# Antibody substitutions against a HIT domain-containing protein

The target is a HIT domain-containing protein from Bacteria candidate phyla: MAETIFSKIIKREIPSTIRFEDEDFIVINDIYPKAPVHVLIIPKKAYESLEAVDLNDDIFYAKLLKKARQVAKELGISDNYKIFMNIGKDVQDIQHLHLHLMGGWKNKEQKSLFSE

The starting antibody Fv, numbered sequentially along each chain: VH: EVQLVESGAEVKKPGASVKVSCKASGYTFTKSPIHWVRQAPGQRLEWMGWINPAFGQTKYSQKFQDRVTITRDTSASTAYMELSSLRSEDTAIYYCARPSDDHYDSSSYLALDAFEYWGQGTLVTVSS VL: QSALTQPASVSGSPGQSITISCTGTSSDSATLYFVSWFQQHPGKAPKLMLYDVSKRASGVSSRFSGSKSGNTASLTISGLQAEDEADYYCSSLDSSLRTVFGGGTKLTVL

Folding the sequences together gives this model.
């Protein structure tokens, strides 16, 4: 798989605001946030999308969802947050699997100002 | 359709400040950044900074960071650029601009400098 | 400081192809990852022609194409027409993700 902008961020070749990092994931601020808290959870192993992950790699799926929950707690948004992925060439701008994690709205009214 | 409409031309003396407005319409104001770009007569384009209207987060060019303040009023769908301590070399047309909608993923770096929509420009003249 | 260098001027005859270069001046790895091109006629706001190196903006003729090789991006205009006479600017992001513009190139159609 060709290098992506996220690969370069992981290598520190391009700057980003890193919130958390471990051996499997890097968590960075979205460059144009759509919520009061908006981060990207990016596996260091570069998959083009969720479709490239081996269906039998149960540990990866579990690690990804557990990381999202842990990050929500660390960012203080455990009470109300949203996670999603864009999957496929027509909806992903960067062909490198990343999970959006958004939260921090004061109430439902504020959330609807940012909703699509 | 997306429109950015700027405030009218201004004449200022050295040392004063100017505040240019940029009223957005035809889209949800809080879903896209507003950039400010200026152009002195016969000179190149100069990027000044941008604002995320949803949160008021800004980033400024290194050249202008000590004199520029970019703000917004979400209820008026309007961004503002204020430049202080004006000098004669600040005489320029000041544009607001907005990136293209040709991205589906908020993490995309692809559209950050793809300024598809521009205001008409505001001439600010600084003369003694 | 100019992080992007463009020739001051280029010229061509109607029907010819011309190329305008945009060269990054930094070892900064962020320069030229994202390249946009703007056309500006006198007295008017810039018009986006290309973004992400080679993608055409909505309504832009296929006569305009873009490419990148090493630390140089290129705008090519084929089938040159009188209305193509304008100033052309490239842009990219620096290592701090600030927008930078090239110095501009005046295209004259002879």
């Amino acid at each position: 798989m060709a290098e992506t902008i996220f690969s370069k961020i992981i290598k520190r070749e391009i700057p980003s605001t890193i919130r958390f990092e471990d051996e499997d994931f890097i968590v960075i601020n979205d460059i144009y946030p759509k919520a009061p808290v908006h981060v990207l959870i990016i596996p260091k192993k570069a998959y083009e999308s969720l479709e490239a992950v081996d269906l039998n790699d149960d540990i990866f799926y579990a690690k990804l969802l557990k990381k999202a929950r842990q990050v929500a707690k660390e960012l203080g948004i455990s009470d109300n947050y949203k996670i999603f992925m864009n999957i496929g060439k027509d909806v992903q701008d960067i062909q490198h699997l990343h999970l959006h994690l958004m939260g921090g709205w004061k109430n439902k009214e504020q959330k609807s100002l940012f909703s699509e | 359709e997306v429109q950015l409409v700027e405030s009218g031309a201004e004449v200022k003396k050295p040392g004063a400040s100017v505040k240019v407005s940029c009223k957005a319409s035809g889209y949800t104001f809080t879903k896209s950044p507003i950039h400010w770009v200026r152009q002195a007569p016969g000179q190149r384009l100069e990027w000044m900074g941008w604002i995320n209207p949803a949160f008021g987060q800004t980033k400024y060019s290194q050249k202008f960071q000590d004199r520029v303040t970019i703000t917004r009023d979400t209820s008026a769908s309007t961004a503002y650029m204020e430049l202080s301590s004006l000098r004669s070399e600040d005489t320029a047309i000041y544009y607001c601009a907005r990136p293209s909608d040709d991205h589906y993923d908020s993490s995309s770096y692809l559209a950050l400098d793809a300024f598809e929509y521009w205001g008409q420009g505001t001439l600010v003249t600084v003369s003694s | 400081q100019s992080a992007l260098t463009q020739p001051a001027s280029v010229s061509g005859s109607p029907g010819q192809s011309i190329t305008i270069s945009c060269t990054g001046t930094s070892s900064d790895s962020a320069t030229l990852y994202f390249v946009s091109w703007f056309q500006q006629h006198p007295g008017k706001a810039p018009k986006l022609m290309l973004y992400d190196v080679s993608k055409r903006a909505s309504g832009v003729s296929s006569r305009f194409s873009g490419s990148k090789s090493g630390n140089t991006a290129s705008l090519t205009i084929s089938g040159l027409q009188a209305e193509d006479e304008a100033d052309y600017y490239c842009s990219s992001l620096d290592s701090s993700l600030r927008t930078v513009f090239g110095g501009g190139t005046k295209l004259t159609v002879l």

All structures and outcomes here are computed predictions rather than measurements, and real binding may differ.

## Candidate 1

What follows from changing heavy-chain Lys31 to Arg, Tyr104 to Arg and Leu112 to Glu?

Predicted binding is about the same, so the starting design remains the running best. Arg104 keeps tyrosine's contact with target Val91 and adds a salt bridge to target Asp93, while Arg31 and Glu112 gain hydrogen bonds to target Ser115 and Tyr32, respectively. The cost of stripping water from charged groups may offset these gains.

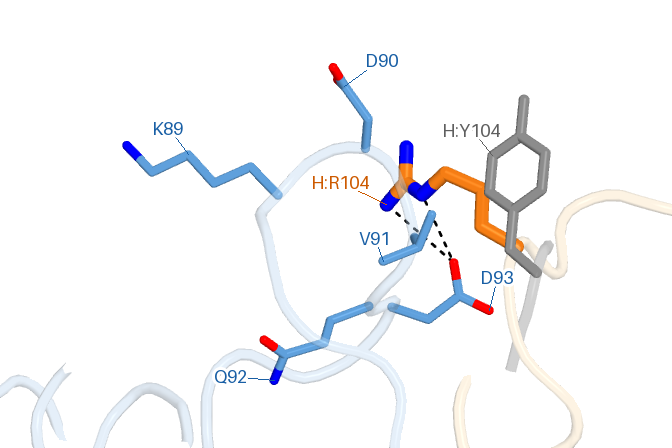
Heavy-chain Tyr104 to Arg, with the old side chain gray, the new one orange, and target residues including Val91 and Asp93 blue. Only one of the repeated predictions is pictured each time, with dashes for its possible hydrogen bonds; the discussion ignores those that don't recur across predictions.

## Candidate 2

How does heavy-chain Tyr104 to Phe fare alongside light-chain Tyr33 to Ala and Phe34 to Leu?

The modelled interaction hardly changes, and nothing is kept. Phe104 still rests against target Val91, so that contact needs no hydroxyl. The small light-chain Ala33 retains target Ile14 but no longer reaches target Lys8.

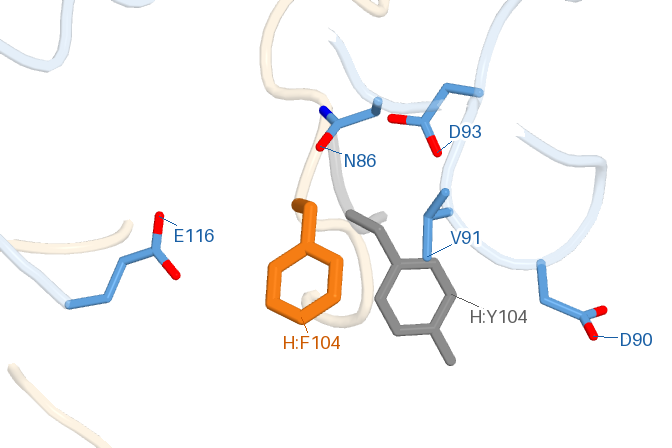
Heavy-chain Tyr104 to Phe, near target Val91 and Asp93.

## Candidate 3

What do heavy-chain Pro33 to Val and Leu112 to Tyr do?

They leave predicted binding roughly level and are dropped. Val33 meets target Tyr32 as proline does, and Tyr112 extends leucine's contact with target Ile31 to neighbouring Tyr32. Meanwhile, heavy-chain Tyr104 loses target Val91, perhaps cancelling the gain.

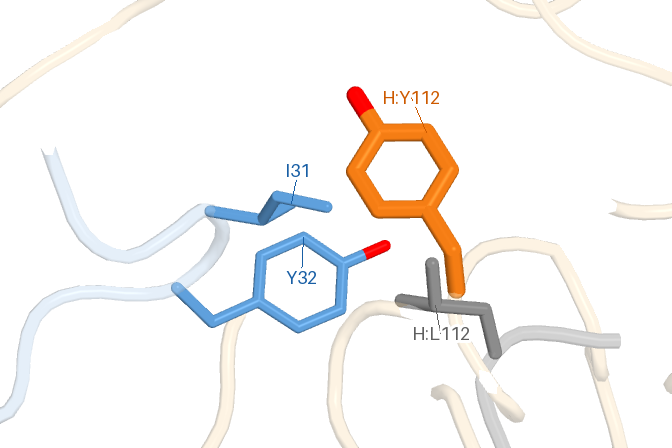
Heavy-chain Leu112 to Tyr, beside target Ile31 and Tyr32.

## Candidate 4

What happens with heavy-chain Phe55 to Leu plus light-chain Ser29 to Lys and Ser95 to Phe?

This candidate is predicted to bind more tightly and becomes the running best. In CDR-L3, serine only grazes target Pro15, whereas Phe95 packs against target Ile14, plausibly burying more nonpolar surface. Leu55 preserves phenylalanine's contacts with target Pro33, Pro36 and Phe114, and Lys29 finds no stable partner. Their separate contributions are unknown.

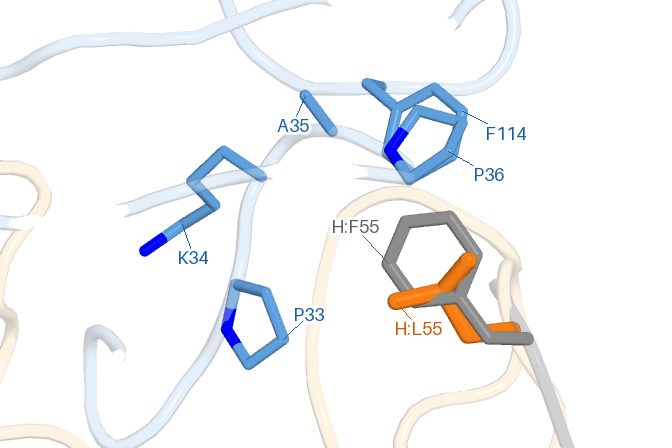
Heavy-chain Phe55 to Leu, with target Pro33, Pro36 and Phe114.

## Candidate 5

What is the effect of heavy-chain Pro33 to Lys, Trp50 to Gln and Asp105 to Ala?

The modelled interaction gets much weaker, and the running best stands. In that design, heavy-chain Pro33 and Trp50 lie against target Tyr32, while Asp105 hydrogen-bonds to target Asn86, His98 and His100. The candidate cannot be placed reliably on the target, so blaming the loss of these contacts is an inference.

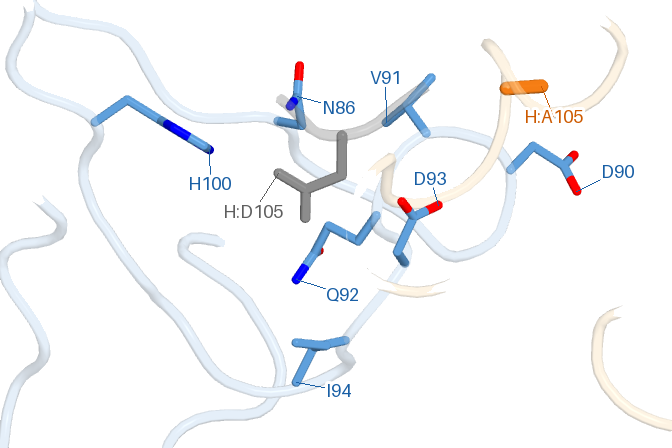
Heavy-chain Asp105 to Ala, overlaid on the earlier pose near target Asn86, Asp93 and His100.

## Candidate 6

Suppose the substitutions are heavy-chain Ser107 to Tyr, Ser108 to Phe and Tyr109 to Thr. What results?

Binding is predicted to stay much the same, so none carries forward. The new CDR-H3 rings cover target Ile5, Phe6, Ile31 and Ile94, the same patch that Tyr109 gives up on becoming threonine. Hydrophobic packing seems mostly to be redistributed.

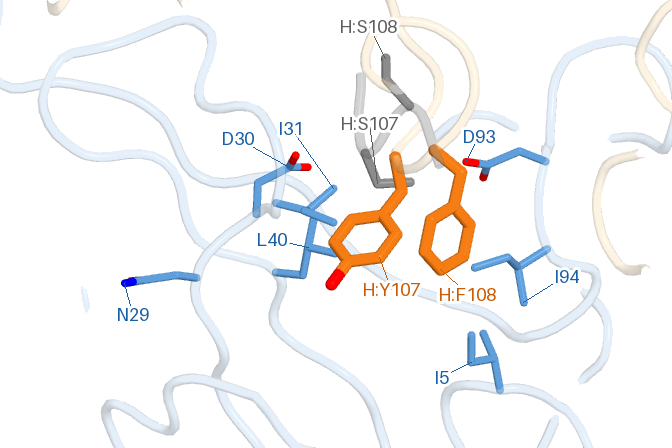
Heavy-chain Ser107 to Tyr and Ser108 to Phe, with target Ile5, Ile31 and Ile94.

## Candidate 7

Where do heavy-chain Asp105 to Tyr, Ser107 to Glu and Ala111 to Leu lead?

They are predicted to strengthen binding greatly, giving a new running best. Tyr105 surrenders aspartate's hydrogen bonds to target Asn86, His98 and His100, but Glu107, replacing a scarcely engaged serine, takes them over. Leu111 also reaches target Tyr32, which alanine does not. The polar site apparently suits a carboxylate delivered from either position, though the gain belongs to the substitutions as a set.

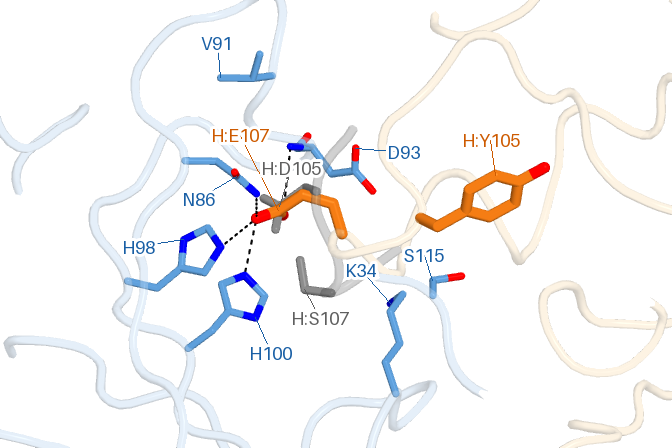
Heavy-chain Ser107 to Glu and Asp105 to Tyr, with target Lys34, Asn86, His98 and His100.

## Candidate 8

How do heavy-chain Asn52 to Ile, Gln57 to Tyr and Glu107 to Ser affect the design?

It is predicted to bind far more weakly, and they are discarded. Ser107 touches target Ile94 but lacks glutamate's bonds to the histidine site. Nonpolar Ile52 packs against target Tyr32 and Pro33 without asparagine's hydrogen bonds to them. These losses probably outweigh the new bond from Tyr57 to the backbone of target Pro36.

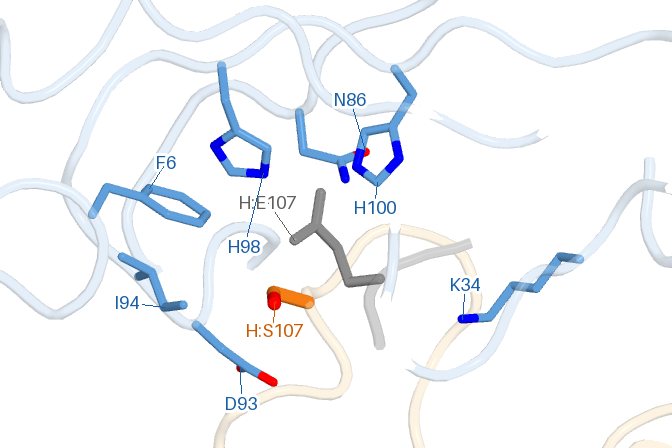
Heavy-chain Glu107 to Ser, with target Asn86, Ile94, His98 and His100.

## Candidate 9

What comes of heavy-chain Leu55 to Val and Leu111 to Val?

The pair is predicted to weaken binding sharply and is not kept. In the running best, Leu55 contacts target Pro33 and Phe114, and Leu111 contacts target Tyr32. Shorter, beta-branched valine may fit these surfaces poorly, but the candidate's pose is too uncertain to tell.

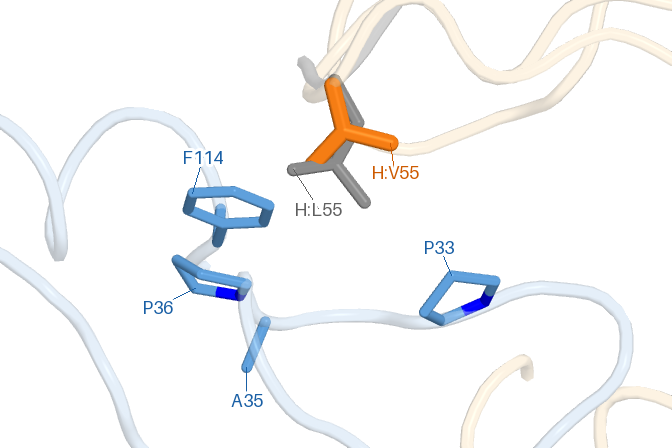
Heavy-chain Leu55 to Val, with target Pro33 and Phe114.

## Candidate 10

What if heavy-chain Lys31 to Tyr accompanies light-chain Tyr33 to Phe?

The modelled interaction gets stronger, and both enter the running best. Tyr31 retains lysine's packing along target Leu113, Phe114 and Ser115. Light-chain Phe33 keeps target Thr4 and Ile5, trading target Ile94 and Gln95 for Glu3 and Lys8. Both positions lose hydrogen bonding, so closer aromatic packing is a possible explanation, although the contacts do not settle it.

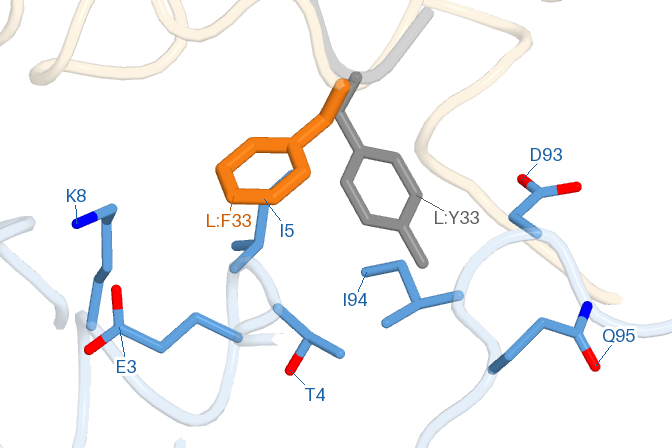
Light-chain Tyr33 to Phe, near target Glu3, Thr4, Ile5 and Lys8.

## Candidate 11

How does the design respond to heavy-chain Asn52 to Val and Leu55 to Val with light-chain Lys55 to Trp?

Predicted binding becomes much weaker, leaving the running best in place. Val52 cannot reproduce asparagine's hydrogen bonds to target Tyr32 and Pro33, and heavy-chain Val55 loses target Phe114. Nearby packing against target Leu113 also disappears, suggesting that this edge of the interface loosens. Light-chain Trp55 offers no lasting contact in return.

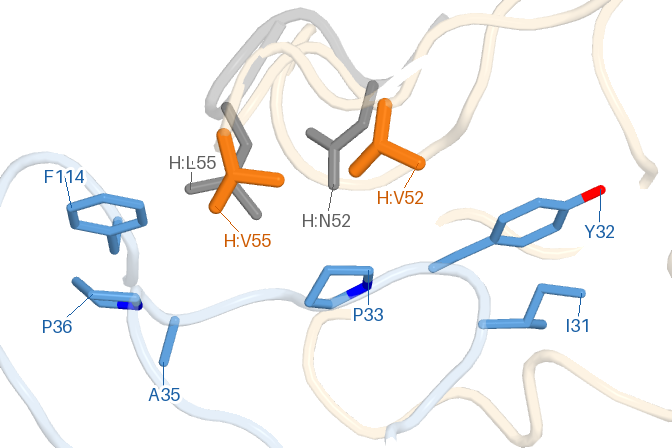
Heavy-chain Leu55 to Val and Asn52 to Val, with target Tyr32, Pro33 and Phe114.

## Candidate 12

What about heavy-chain Ser106 to Ala with light-chain Phe95 to Tyr and Ser96 to Phe?

The modelled interaction holds about steady, and the set is passed over. Ala106 keeps serine's contacts with target Phe84 and Glu116, and Tyr95 keeps phenylalanine's with target Lys8 and Ile14. Phe96 meets target Pro15 more fully than serine does, without evident net benefit.

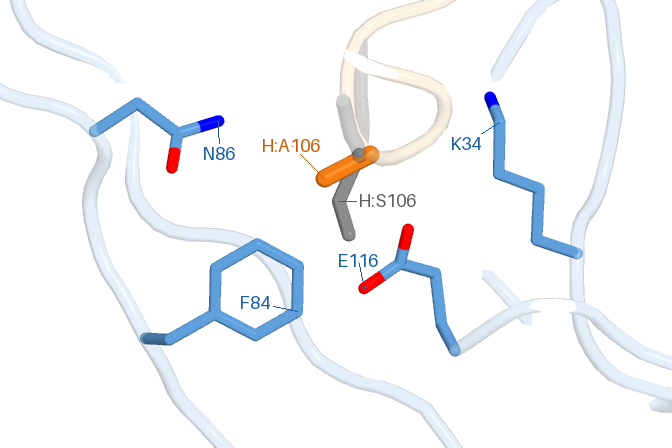
Heavy-chain Ser106 to Ala, near target Phe84 and Glu116.

## Candidate 13

What results from heavy-chain Asn52 to Met and Tyr104 to His?

This candidate is predicted to bind much more weakly and is set aside. Met52 still touches target Tyr32 but loses asparagine's hydrogen bonds. The disturbance seems to spread, as heavy-chain Leu55 leaves target Pro33 and heavy-chain Glu107 loses its backbone bond to target Lys34. A new contact between His104 and target Val91 apparently cannot compensate.

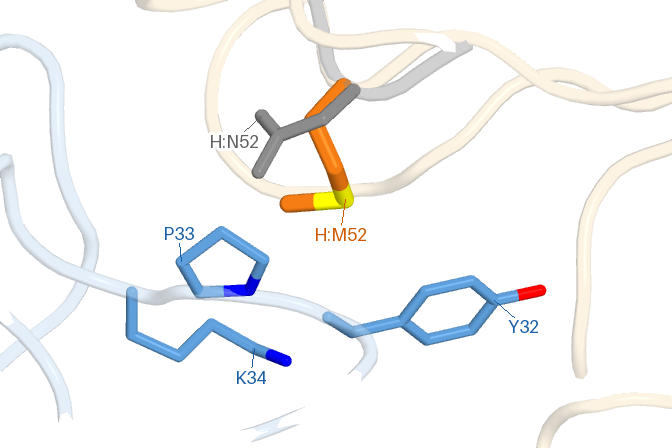
Heavy-chain Asn52 to Met, beside target Tyr32, Pro33 and Lys34.

## Candidate 14

How do heavy-chain Tyr105 to Arg and Tyr109 to Ile fare?

Predicted binding is essentially unchanged, so neither is adopted. Position 105 only brushes the target with either side chain. Ile109 loses target Phe6 and Ile31 but preserves packing against target Ile5 and Ile94 and a backbone bond to target Asp93, which may suffice.

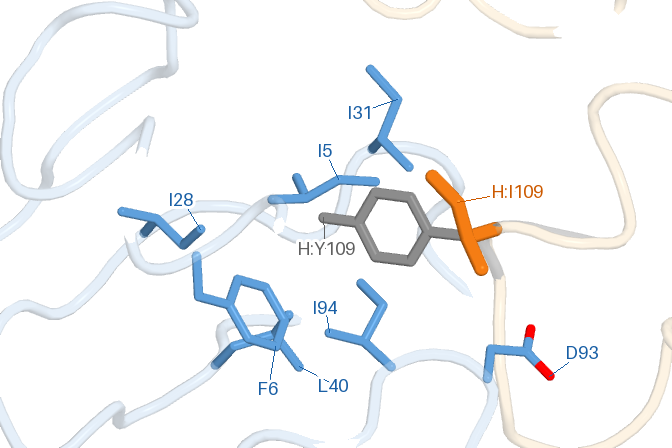
Heavy-chain Tyr109 to Ile, with target Ile5, Phe6, Ile31 and Ile94.

## Candidate 15

What happens on changing heavy-chain Tyr31 to Lys and Asn52 to Ile?

The modelled interaction gets weaker, and the running best stays. Lys31 keeps target Ser115 but loses tyrosine's contacts with target Leu113 and Phe114. Ile52 again offers target Tyr32 and Pro33 packing without hydrogen bonds. Either loss could contribute.

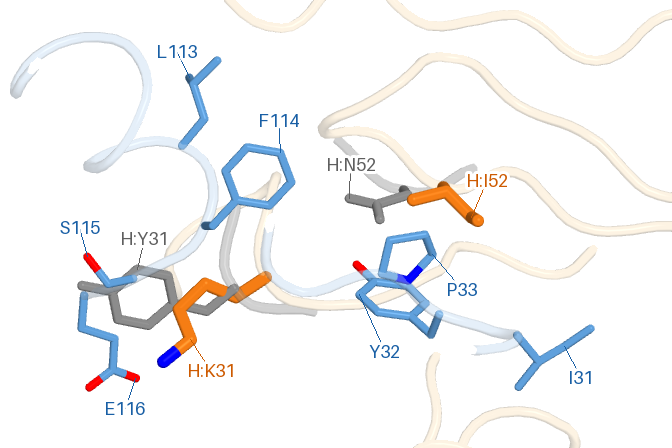
Heavy-chain Tyr31 to Lys and Asn52 to Ile, with target Tyr32, Pro33, Phe114 and Ser115.

## Candidate 16

What do heavy-chain Ala54 to Ile and Glu107 to Tyr bring?

They are predicted to weaken binding severely and are dropped. The binder shifts, with Tyr107 lying against target Phe6, Ile31 and Leu40 instead of making glutamate's bonds to the histidine site. Ile54 gains target Tyr32 and Lys34 but loses alanine's contact with target Leu113. Broad hydrophobic contact appears not to replace the polar network.

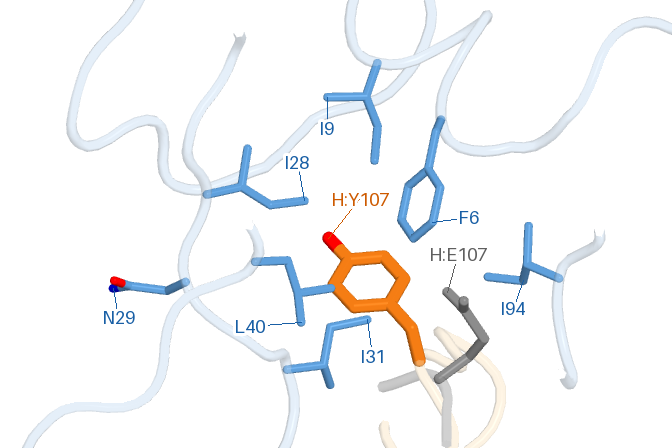
Heavy-chain Glu107 to Tyr, with the old binder overlaid on the new pose near target Phe6, Ile31 and Leu40.

## The final design

Candidate 10 is the overall best and is predicted to bind far more tightly than the start, with a confidently modelled interface. It carries heavy-chain Lys31 to Tyr, Phe55 to Leu, Asp105 to Tyr, Ser107 to Glu and Ala111 to Leu, plus light-chain Ser29 to Lys, Tyr33 to Phe and Ser95 to Phe.

Its sequence: VH: EVQLVESGAEVKKPGASVKVSCKASGYTFTYSPIHWVRQAPGQRLEWMGWINPALGQTKYSQKFQDRVTITRDTSASTAYMELSSLRSEDTAIYYCARPSDDHYYSESYLLLDAFEYWGQGTLVTVSS VL: QSALTQPASVSGSPGQSITISCTGTSSDKATLFFVSWFQQHPGKAPKLMLYDVSKRASGVSSRFSGSKSGNTASLTISGLQAEDEADYYCSSLDFSLRTVFGGGTKLTVL

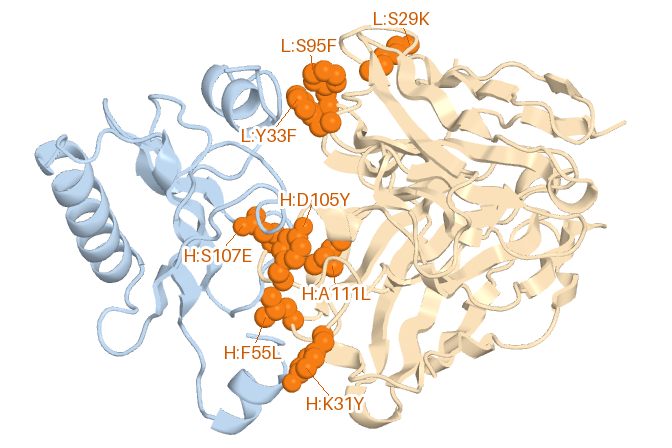
The final complex, with the target pale blue, the binder pale orange and side chains that differ from the start as orange spheres.

## What this target wants from a binder

The predictions favor a CDR-H3 carboxylate facing target Asn86, His98 and His100, despite the like charge of nearby target Asp93. Heavy-chain Glu107 supplies it in the best design. Around target Tyr32 and Pro33, they favor hydrogen bonding from heavy-chain Asn52, surrounded by nonpolar heavy-chain Pro33, Trp50, Leu55 and Leu111.

Hydrophobic side chains complete the favored interface: heavy-chain Tyr109 and light-chain Phe33 at target Ile5, light-chain Phe95 at target Ile14, and heavy-chain Tyr31 at target Leu113 and Phe114. Heavy-chain position 104 appears tolerant, as does 105 once the carboxylate has moved.

The predictions argue against removing that carboxylate without replacement, making heavy-chain Asn52 hydrophobic, or shortening heavy-chain Leu55 to valine. Each pattern recurs across candidates, though always alongside other substitutions.